# Substitutions in a nanobody directed at a SEA domain-containing protein

Target, a SEA domain-containing protein from Spiruromorpha (possibly a single domain of it): MILVPSLFTATTFLAVYRFIINFTDLPYSNELRNPYTKQYIRISRQISNAFKNILASLPGQHNISIIGYRYQQVLGTLVTIEVTSRKAEPKLRKIIEKAIRTGYIGGYAVGFDGFEYYTLKGH

Starting nanobody (VHH): QVQLVETGGGLVQPGGSLRLSCTASGFDLSKSSATWYRQAPGKQRELVAVIKRKSNKTNYTDSVRGRFTISRDNTKNMVYLQMNSLKPEDTAVYYCNVSVGGSWGQGTQVTVSS

Structure prediction before any mutation:
């Protein structure tokens, strides 16, 4: 039965939160343009696992998706990360900002230059 | 809480030079990337230059590359922006910042006018 994806997307409310974060010392490479490369998969797994650990104090399950990597002229690598939750997470932005203030996410140096946060309504 | 003070702005003719300084209090600048921004009247604040925390590698927005040089002196806890070959479009309030977050300073006004 191939109804699960349609049923899931049609009947389930999901709150989606998008972060854009500068990974200050992560080199931007051609491999980071292609989600099927070993480098993309490895780095995305490390970042998503780091996000899961940061969010461990929030009740419920959260899906972490690495949407992609982008080059910014001055800052270098910007990473777009989405957090999906079945309920509103009003503390999520502050939790991630606190992690950035430590200077690291998952062993990667990070910073606030170029930081963006969005709530993607109706998604 | 990190506090940042920018100095060194002024009025200069096109083709002139200025050196901006940024002093941090309550934070060791060597532990963070440092960034210069500028904001012209009626425009959004824009990135100008960055210096990375450990490697001291630098990068610049295209409009200033080759004319501006960001540097730091960790012994004095200071970051600098050397601005050469200044153009009227460089007229702005210049701000420094640190990558791990902090309060914006007042900035320093740079005016390039004949």
């Amino acid at each position: 039965m191939i109804l699960v994806p349609s049923l899931f997307t049609a009947t389930t409310f999901l709150a989606v939160y998008r972060f854009i974060i500068n990974f200050t010392d992560l080199p931007y490479s051609n491999e980071l343009r292609n989600p099927y490369t070993k480098q993309y998969i490895r780095i995305s797994r490390q970042i998503s696992n780091a996000f899961k650990n940061i969010l461990a104090s929030l009740p419920g399950q959260h899906n972490i998706s690495i949407i992609g990597y982008r080059y910014q002229q001055v800052l270098g690598t910007l990473v777009t990360i989405e957090v999906t939750s079945r309920k509103a997470e009003p503390k999520l932005r502050k939790i991630i900002e606190k992690a950035i203030r430590t200077g690291y996410i998952g062993g990667y140096a990070v910073g606030f230059d170029g930081f963006e946060y969005y709530t993607l309504k109706g998604h | 809480q990190v506090q940042l003070v920018e100095t060194g702005g002024g009025l200069v003719q096109p083709g002139g030079s200025l050196r901006l300084s940024c002093t941090a209090s309550g934070f060791d600048l060597s532990k963070s990337s440092a960034t210069w921004y500028r904001q012209a009247p009626g425009k959004q604040r824009e990135l100008v230059a960055v210096i990375k925390r450990k490697s001291n590698k630098t990068n610049y927005t295209d409009s200033v590359r080759g004319r501006f040089t960001i540097s730091r002196d960790n012994t004095k806890n200071m970051v600098y922006l050397q601005m050469n070959s200044l153009k009227p479009e460089d007229t702005a309030v210049y701000y420094c910042n640190v990558s791990v977050g902090g309060s914006w300073g007042q900035g320093t006004q740079v005016t390039v006018s004949s």

The site consisted mainly of target loops. Binder Thr35 and Tyr37 hydrogen-bonded to target Asp113, while binder Leu47, Val50, Asn59, Thr61 and Asp62 lay along target Gln73 to Leu75. Binder Lys52 and Ser99 bonded to the backbone of target Thr24 and Phe112, respectively.

None of these binders was made or assayed; all structures and binding effects are predictions. Numbering is sequential along each chain and follows no antibody scheme, and residues belong to the binder unless assigned to the target. Each trial modified the running best, initially the starting nanobody, and was compared with it.

## 1. Thr35Arg

Arginine replaced Thr35 of CDR1, which rested against target Asp113 and hydrogen-bonded to it. The substitution was expected to reduce affinity greatly and was discarded. No reliable binding geometry emerged. Although arginine complements aspartate in charge, it was probably too long for this close contact.

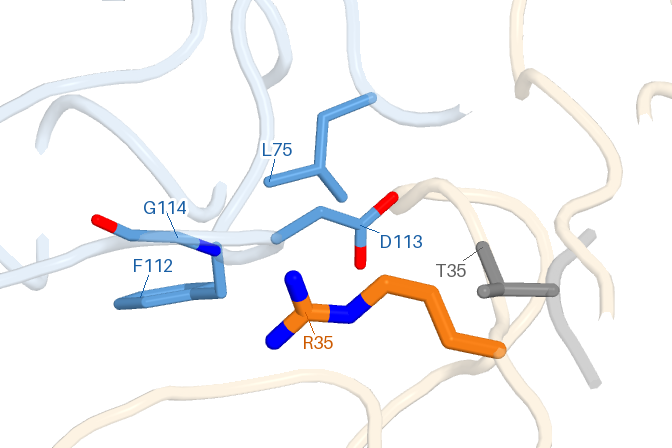
Thr35Arg near target Leu75, Phe112 and Asp113, with the old side chain gray, the new one orange and target residues blue. Dashes in these pictures mark polar contacts in a single prediction; only those that persist from model to model count as bonds in the text.

## 2. Ser32Val + Val100Ile

Ser32 in CDR1 had no persistent target contact, and Val100 in CDR3 only grazed target Ile100, Arg101, Gly103 and Phe112. Expected to enhance affinity, this variant became the running best. Binder Ile100 packed against target Arg101, Val32 stayed out of contact, and Asn59 stopped packing against target Val74. The extra carbon at position 100 may have helped, although neither substitution was tried alone.

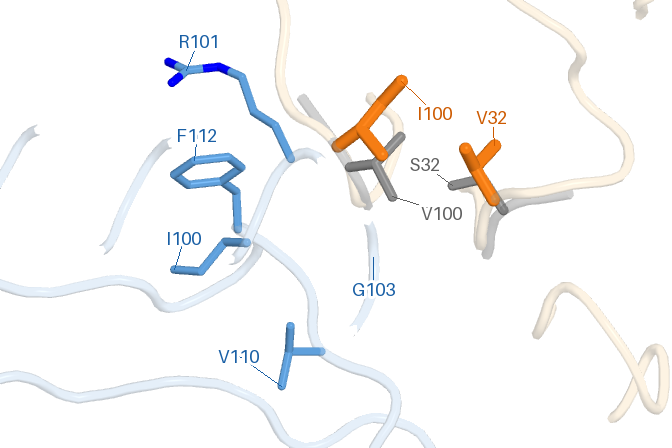
Ser32Val + Val100Ile with target Ile100, Arg101, Gly103 and Phe112.

## 3. Ser33Leu + Asn97Asp + Gly101Ala

Ser33 (CDR1), Asn97 and Gly101 (both CDR3) lightly touched target Thr24, Asp113 and Phe112, respectively. A large reduction in affinity was expected, and the set was dropped. The complex could not be modelled with confidence. Repulsion between Asp97 and target Asp113 was one possible cause, and added bulk at position 33 another.

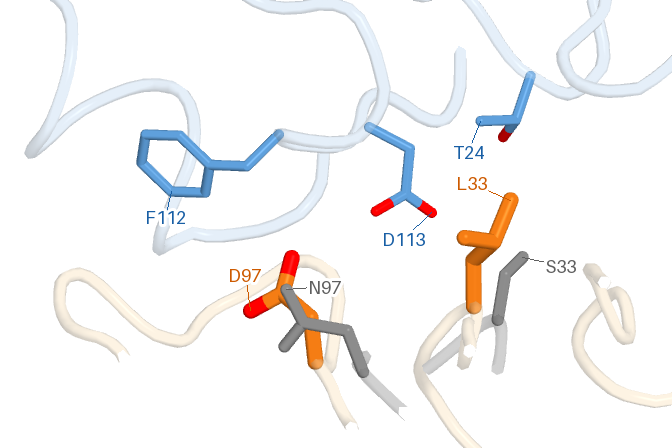
Ser33Leu + Asn97Asp with target Thr24, Phe112 and Asp113.

## 4. Asp28Thr + Ser55Arg + Gly101Ser

Asp28 (CDR1) and Ser55 (CDR2) lacked stable target contacts, while Gly101 brushed target Phe112. Together the substitutions were expected to enhance affinity, and all were carried forward.

The new residues added no contacts of their own. Elsewhere, Lys52 bonded to the backbone of target Leu75, Asn59 again packed against target Val74, and Arg53 exchanged contacts with target Tyr104 for a salt bridge to target Asp25. The benefit therefore appeared indirect and could not be assigned to one substitution.

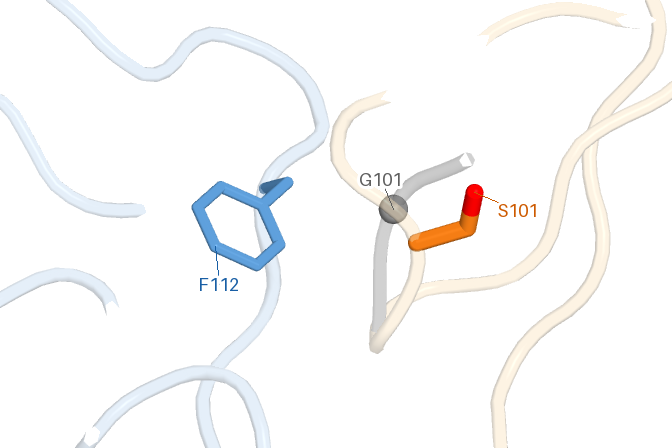
Gly101Ser beside target Phe112.

## 5. Thr35Ile

Thr35, with its hydrogen bond and packing against target Asp113, was changed to isoleucine. This was expected to reduce affinity sharply, so threonine stayed. Ile35 preserved the packing but could not make the bond, and Asn59 lost its packing against target Val74. A branched shape alone seemed insufficient beside the carboxylate, which lost a polar partner.

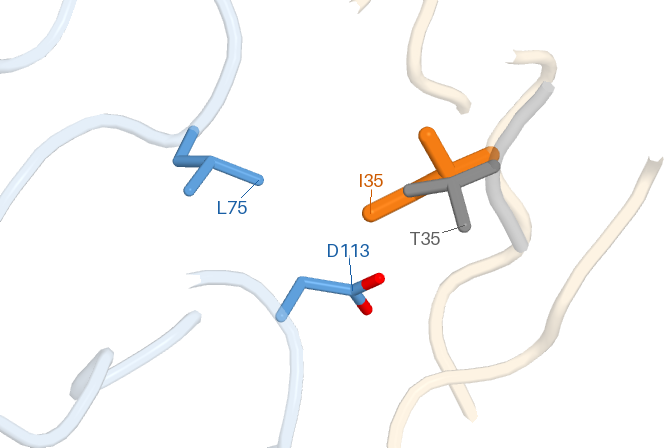
Thr35Ile with target Leu75 and Asp113.

## 6. Val50Ile + Asn59His + Gly102Asp

In CDR2, Val50 and Asn59 lay against target Val74, with Asn59 also bonding to the backbone of target Gln73. Gly102 in CDR3 skimmed target Phe112. The combination was rejected, as it was expected to reduce affinity substantially.

Ile50 additionally reached target Leu75. Asp102 packed against target Phe112 and formed a salt bridge with target Arg101, but approached the like charge of target Glu97. His59 lacked the backbone bond, and Thr35 disengaged from target Asp113. These polar penalties plausibly outweighed the added contacts.

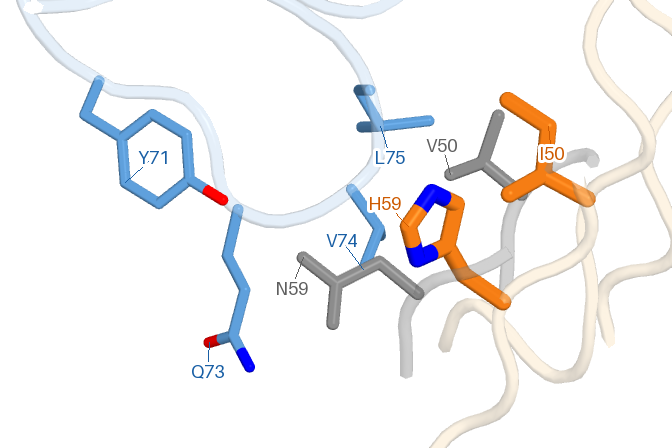
Val50Ile + Asn59His with target Tyr71, Gln73, Val74 and Leu75.

## 7. Asn59Val + Ile100Arg + Gly102Tyr

Asn59 engaged target Gln73 and Val74, Ile100 leaned on target Arg101, and Gly102 grazed target Phe112. Expected affinity fell steeply, leaving the running best unchanged. No dependable arrangement of the chains was found. Valine cannot form side-chain hydrogen bonds, and Arg100 would face another positive charge; either might have contributed.

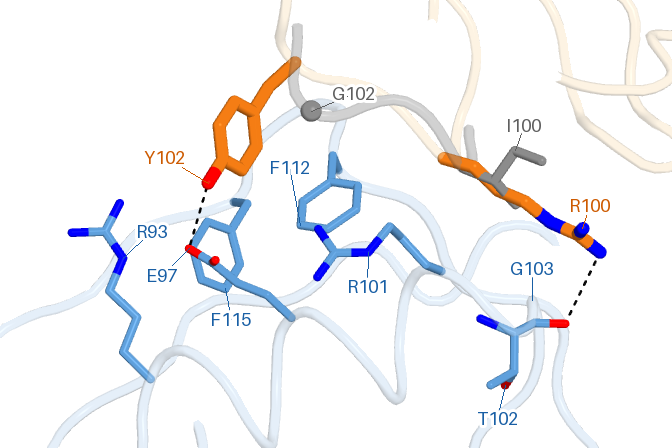
Ile100Arg + Gly102Tyr with target Glu97, Arg101, Phe112 and Phe115.

## 8. Ala34Val + Lys57Gly + Gly102Ser

Neither Ala34 (CDR1) nor Lys57 (CDR2) consistently met the target, and Gly102 made marginal contact with target Phe112. These substitutions were expected to reduce affinity and were not kept. Ser102 packed against target Phe112, Arg53 regained target Tyr104, and the Asp62 backbone bonded to target Gln73, while Lys52 lost its bond to target Leu75. These mixed changes did not explain the result.

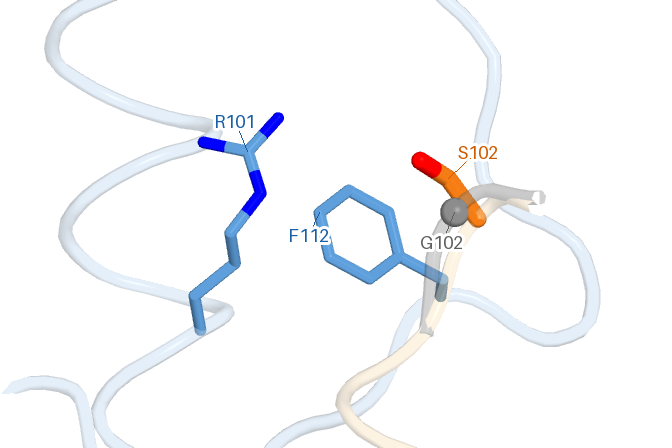
Gly102Ser with target Arg101 and Phe112.

## 9. Ser33Thr + Thr35Ser + Ser101Phe

Ser33 and Ser101 brushed target Thr24 and Phe112, respectively, whereas Thr35 bonded to target Asp113. With a marked reduction in affinity expected, the variant was set aside. Thr33 and Phe101 remained peripheral, Ser35 scarcely reached target Asp113, and Asn59 lost its bond to target Gln73. Threonine's methyl group may help position its hydroxyl, though Thr35Ser was not tried alone.

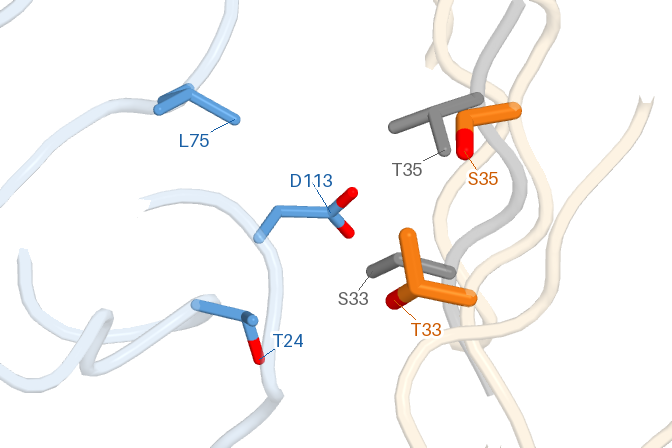
Ser33Thr + Thr35Ser with target Thr24, Leu75 and Asp113.

## 10. Thr35Ser + Asn59His + Ser99Arg

All three original residues made hydrogen bonds: Thr35 to target Asp113, Asn59 to target Gln73, and Ser99 of CDR3, backbone to backbone, to target Phe112. Replacing them was expected to reduce affinity severely, and the running best stood. The binder could not be placed confidently, perhaps because several attachment points were disturbed at once.

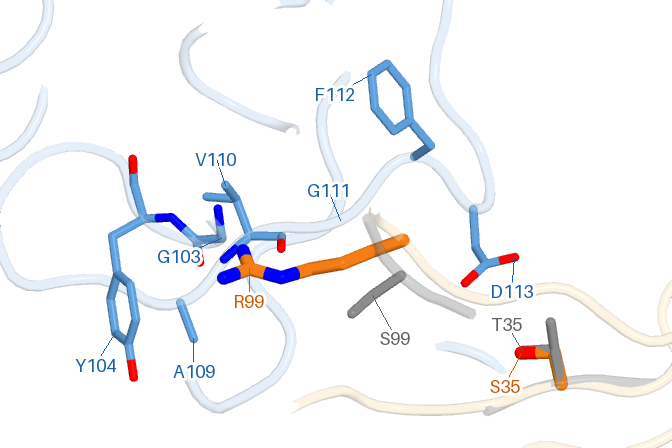
Thr35Ser + Ser99Arg, laid onto the earlier design's pose, with target Tyr104 and Ala109 to Asp113.

## 11. Ser99Gly + Ser101Ala

Both serines adjoined target Phe112, Ser99 through its backbone bond and Ser101 only loosely. The pair was expected to reduce affinity greatly and was abandoned. Modelling gave no trustworthy complex. Glycine retains the necessary backbone groups, but its flexibility may have loosened CDR3.

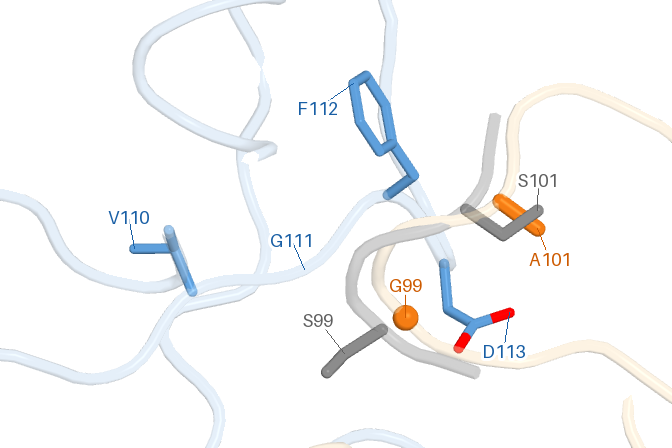
Ser99Gly + Ser101Ala with target Val110 to Asp113.

## 12. Ser33Asp

Aspartate replaced Ser33, which had only glancing contact with target Thr24. An enhancement of affinity was expected, and Asp33 entered the running best.

Asp33 hydrogen-bonded to target Thr24 and packed against it. Arg53 also left target Asp25, bonding instead to the backbone of target Gly103 and Val110 and resting on target Ala109. The longer hydrogen-bond acceptor probably reached a partner that serine could not, and the Arg53 shift may have added to the gain.

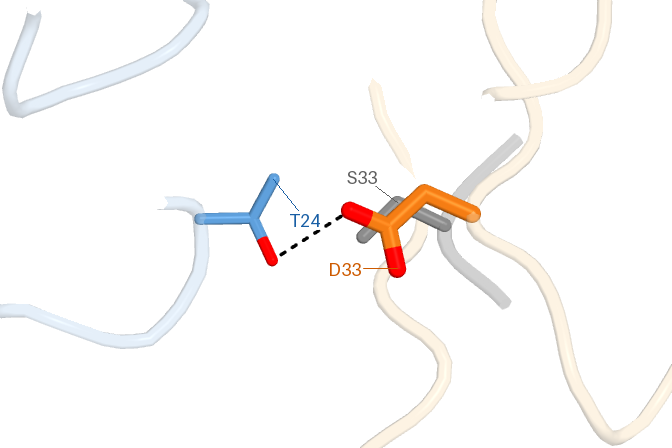
Ser33Asp beside target Thr24.

## 13. Thr35Tyr + Arg53Ser + Lys54Arg

Thr35 contacted target Asp113. In CDR2, Arg53 engaged target Gly103, Ala109 and Val110, and Lys54 formed a salt bridge with target Asp25. Affinity was expected to be far lower, so none of the substitutions was retained. No reliable complex was obtained. Arg54 conserved the charge, making tyrosine's bulk and serine's short reach the likelier causes.

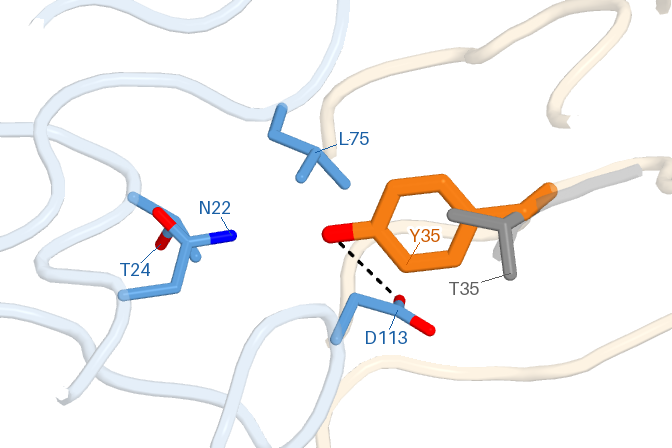
Thr35Tyr with target Asn22, Thr24, Leu75 and Asp113.

## 14. Ile100Leu

Binder Ile100, packed against target Arg101, was exchanged for its isomer. The exchange was expected to reduce affinity, and isoleucine was kept. Leu100 still met target Arg101, but Lys52 lost its backbone contact with target Leu75. Branching nearer the main chain may suit this position, although the local contacts offered no clear explanation.

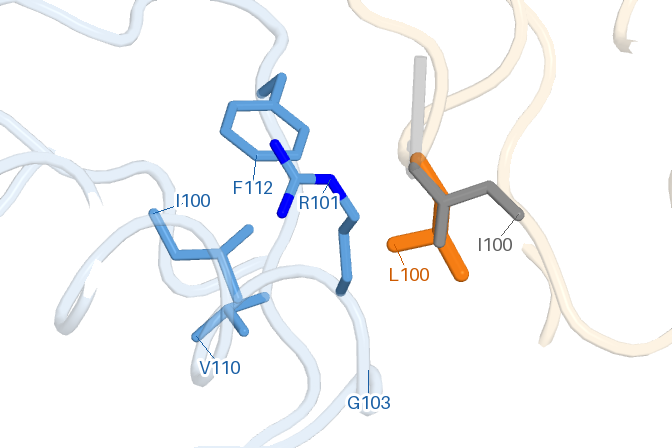
Ile100Leu with target Ile100, Arg101, Val110 and Phe112.

## 15. Asp33Asn + Lys54Pro

Asp33 bonded to target Thr24, and Lys54 paired with target Asp25. Reduced affinity was expected for the variant, which was not adopted. Asn33 merely grazed target Thr24, Pro54 had no lasting contact, and Arg53 moved back to target Asp25 and Tyr104. Both charges may have mattered, but their contributions were not separated.

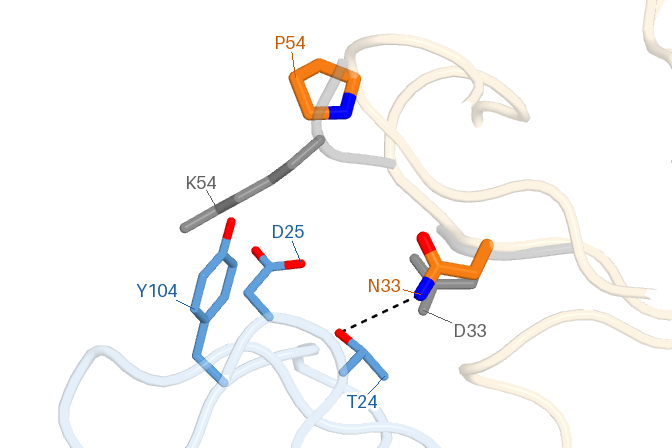
Asp33Asn + Lys54Pro with target Thr24, Asp25 and Tyr104.

## 16. Arg53Tyr + Lys54Asn + Ser99Asn

Arg53 bonded to the backbone of target Gly103 and Val110, Lys54 paired with target Asp25, and Ser99 bonded to target Phe112. The substitutions were expected to reduce affinity strongly and were discarded.

Asn99 kept the backbone bond and added packing against target Gly111. However, Tyr53 only brushed target Tyr104, Asn54 disengaged, Asp33 lost target Thr24, and Lys52 lost target Leu75. Removing the two long, basic side chains probably undermined this polar network.

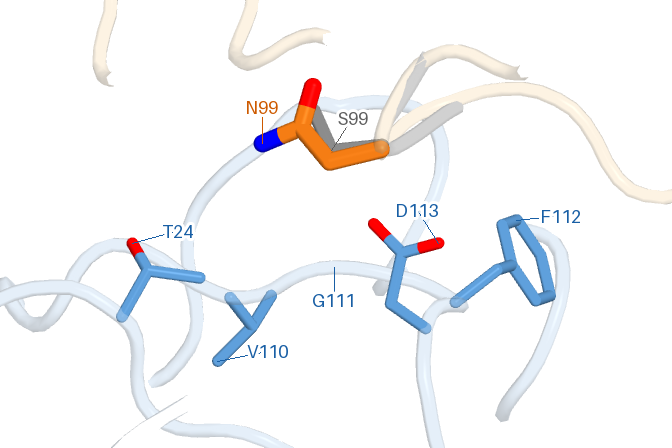
Ser99Asn with target Thr24, Gly111, Phe112 and Asp113.

## 17. Val50Pro + Arg53Met + Ser99Thr

Val50 sat against target Val74, Arg53 bonded to target Gly103 and Val110, and Ser99 bonded to target Phe112. The expected reduction in affinity was large, and the running best remained. The binding geometry was uncertain. Proline may have distorted the backbone, and methionine lacks arginine's hydrogen-bond donors.

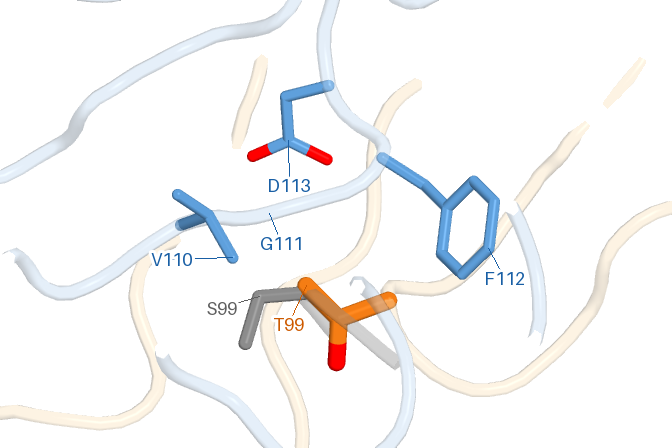
Ser99Thr with target Val110 to Asp113.

## 18. Ser99Ile + Ile100Met + Ser101Phe

In this CDR3 stretch, Ser99 bonded to target Phe112, Ile100 met target Arg101, and Ser101 skimmed target Phe112. Changing all three was expected to reduce affinity sharply, so the variant was dropped. No confident placement resulted, possibly because bulky replacements for both serines crowded the backbone pairing.

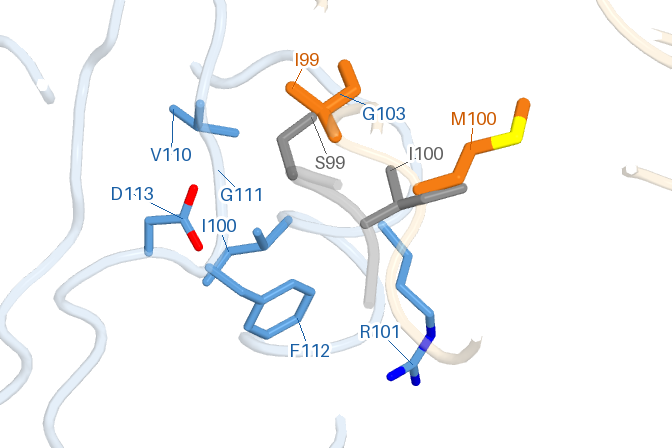
Ser99Ile + Ile100Met with target Arg101 and Val110 to Asp113.

## 19. Asn59His + Val98Ile + Ser99Asp

Asn59 bonded to the backbone of target Gln73 and Val74, Val98 (CDR3) grazed target Asp113, and Ser99 bonded to target Phe112. Expected to reduce affinity substantially, the set was rejected.

His59 kept its packing but neither bond, and Ile98 made no stable contact. Asp99 retained the backbone bond and packed against target Gly111, yet Thr35 separated from target Asp113. The lost bonds, and perhaps the new negative charge near target Asp113, could account for the decline.

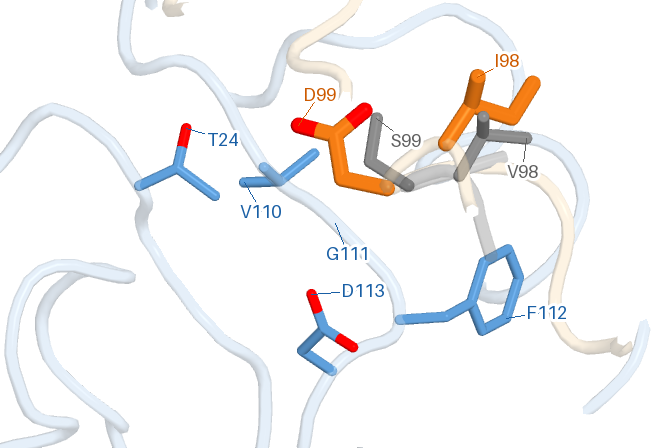
Val98Ile + Ser99Asp with target Thr24 and Val110 to Asp113.

## Final design and target preferences

The overall best design came from trial 12 and carried Asp28Thr + Ser32Val + Ser33Asp + Ser55Arg + Val100Ile + Gly101Ser. Together these were expected to enhance affinity greatly over the starting nanobody, and the interface was predicted with confidence.

Final sequence: QVQLVETGGGLVQPGGSLRLSCTASGFTLSKVDATWYRQAPGKQRELVAVIKRKRNKTNYTDSVRGRFTISRDNTKNMVYLQMNSLKPEDTAVYYCNVSISGSWGQGTQVTVSS

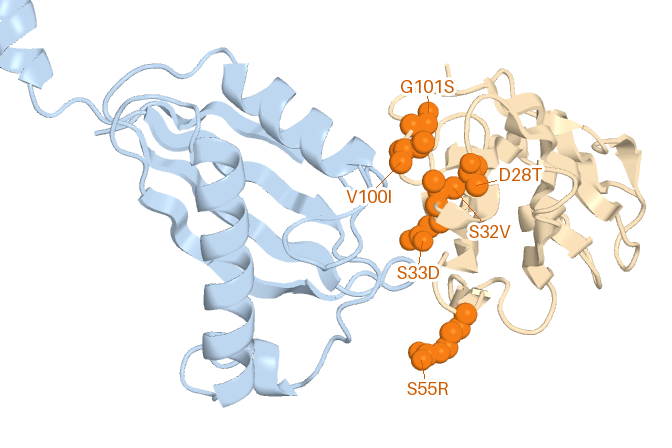
The whole final complex, with the target pale blue, the binder pale orange and side chains that differ from the start as orange spheres.

The predictions favored precisely placed polar groups around a small hydrophobic patch. Target Asp113 was best served by the hydroxyls of Thr35 and Tyr37, and every variant that replaced Thr35 fared far worse. Nonpolar Leu47 and Val50 covered the patch at target Val74 and Leu75, while Asn59, Thr61 and Asp62 supplied hydrogen bonds around target Gln73. The framework contacts at positions 37, 47, 61 and 62 were never varied.

Near target Thr24 and Asp25, the models favored acidic Asp33 together with basic Lys52, Arg53 and Lys54, the first two of these bonding to the target backbone and the last forming a salt bridge. In CDR3 they favored small Ser99, paired with the backbone of target Phe112, and β-branched Ile100 against target Arg101.

The clearest predicted liabilities were a long or purely nonpolar side chain at position 35 and, less severely, leucine at 100. The predictions also argued against replacing Arg53, Lys54, Asn59 or Ser99, although that evidence came only from combined substitutions. Added packing generally did not improve predicted affinity when existing hydrogen bonds were lost.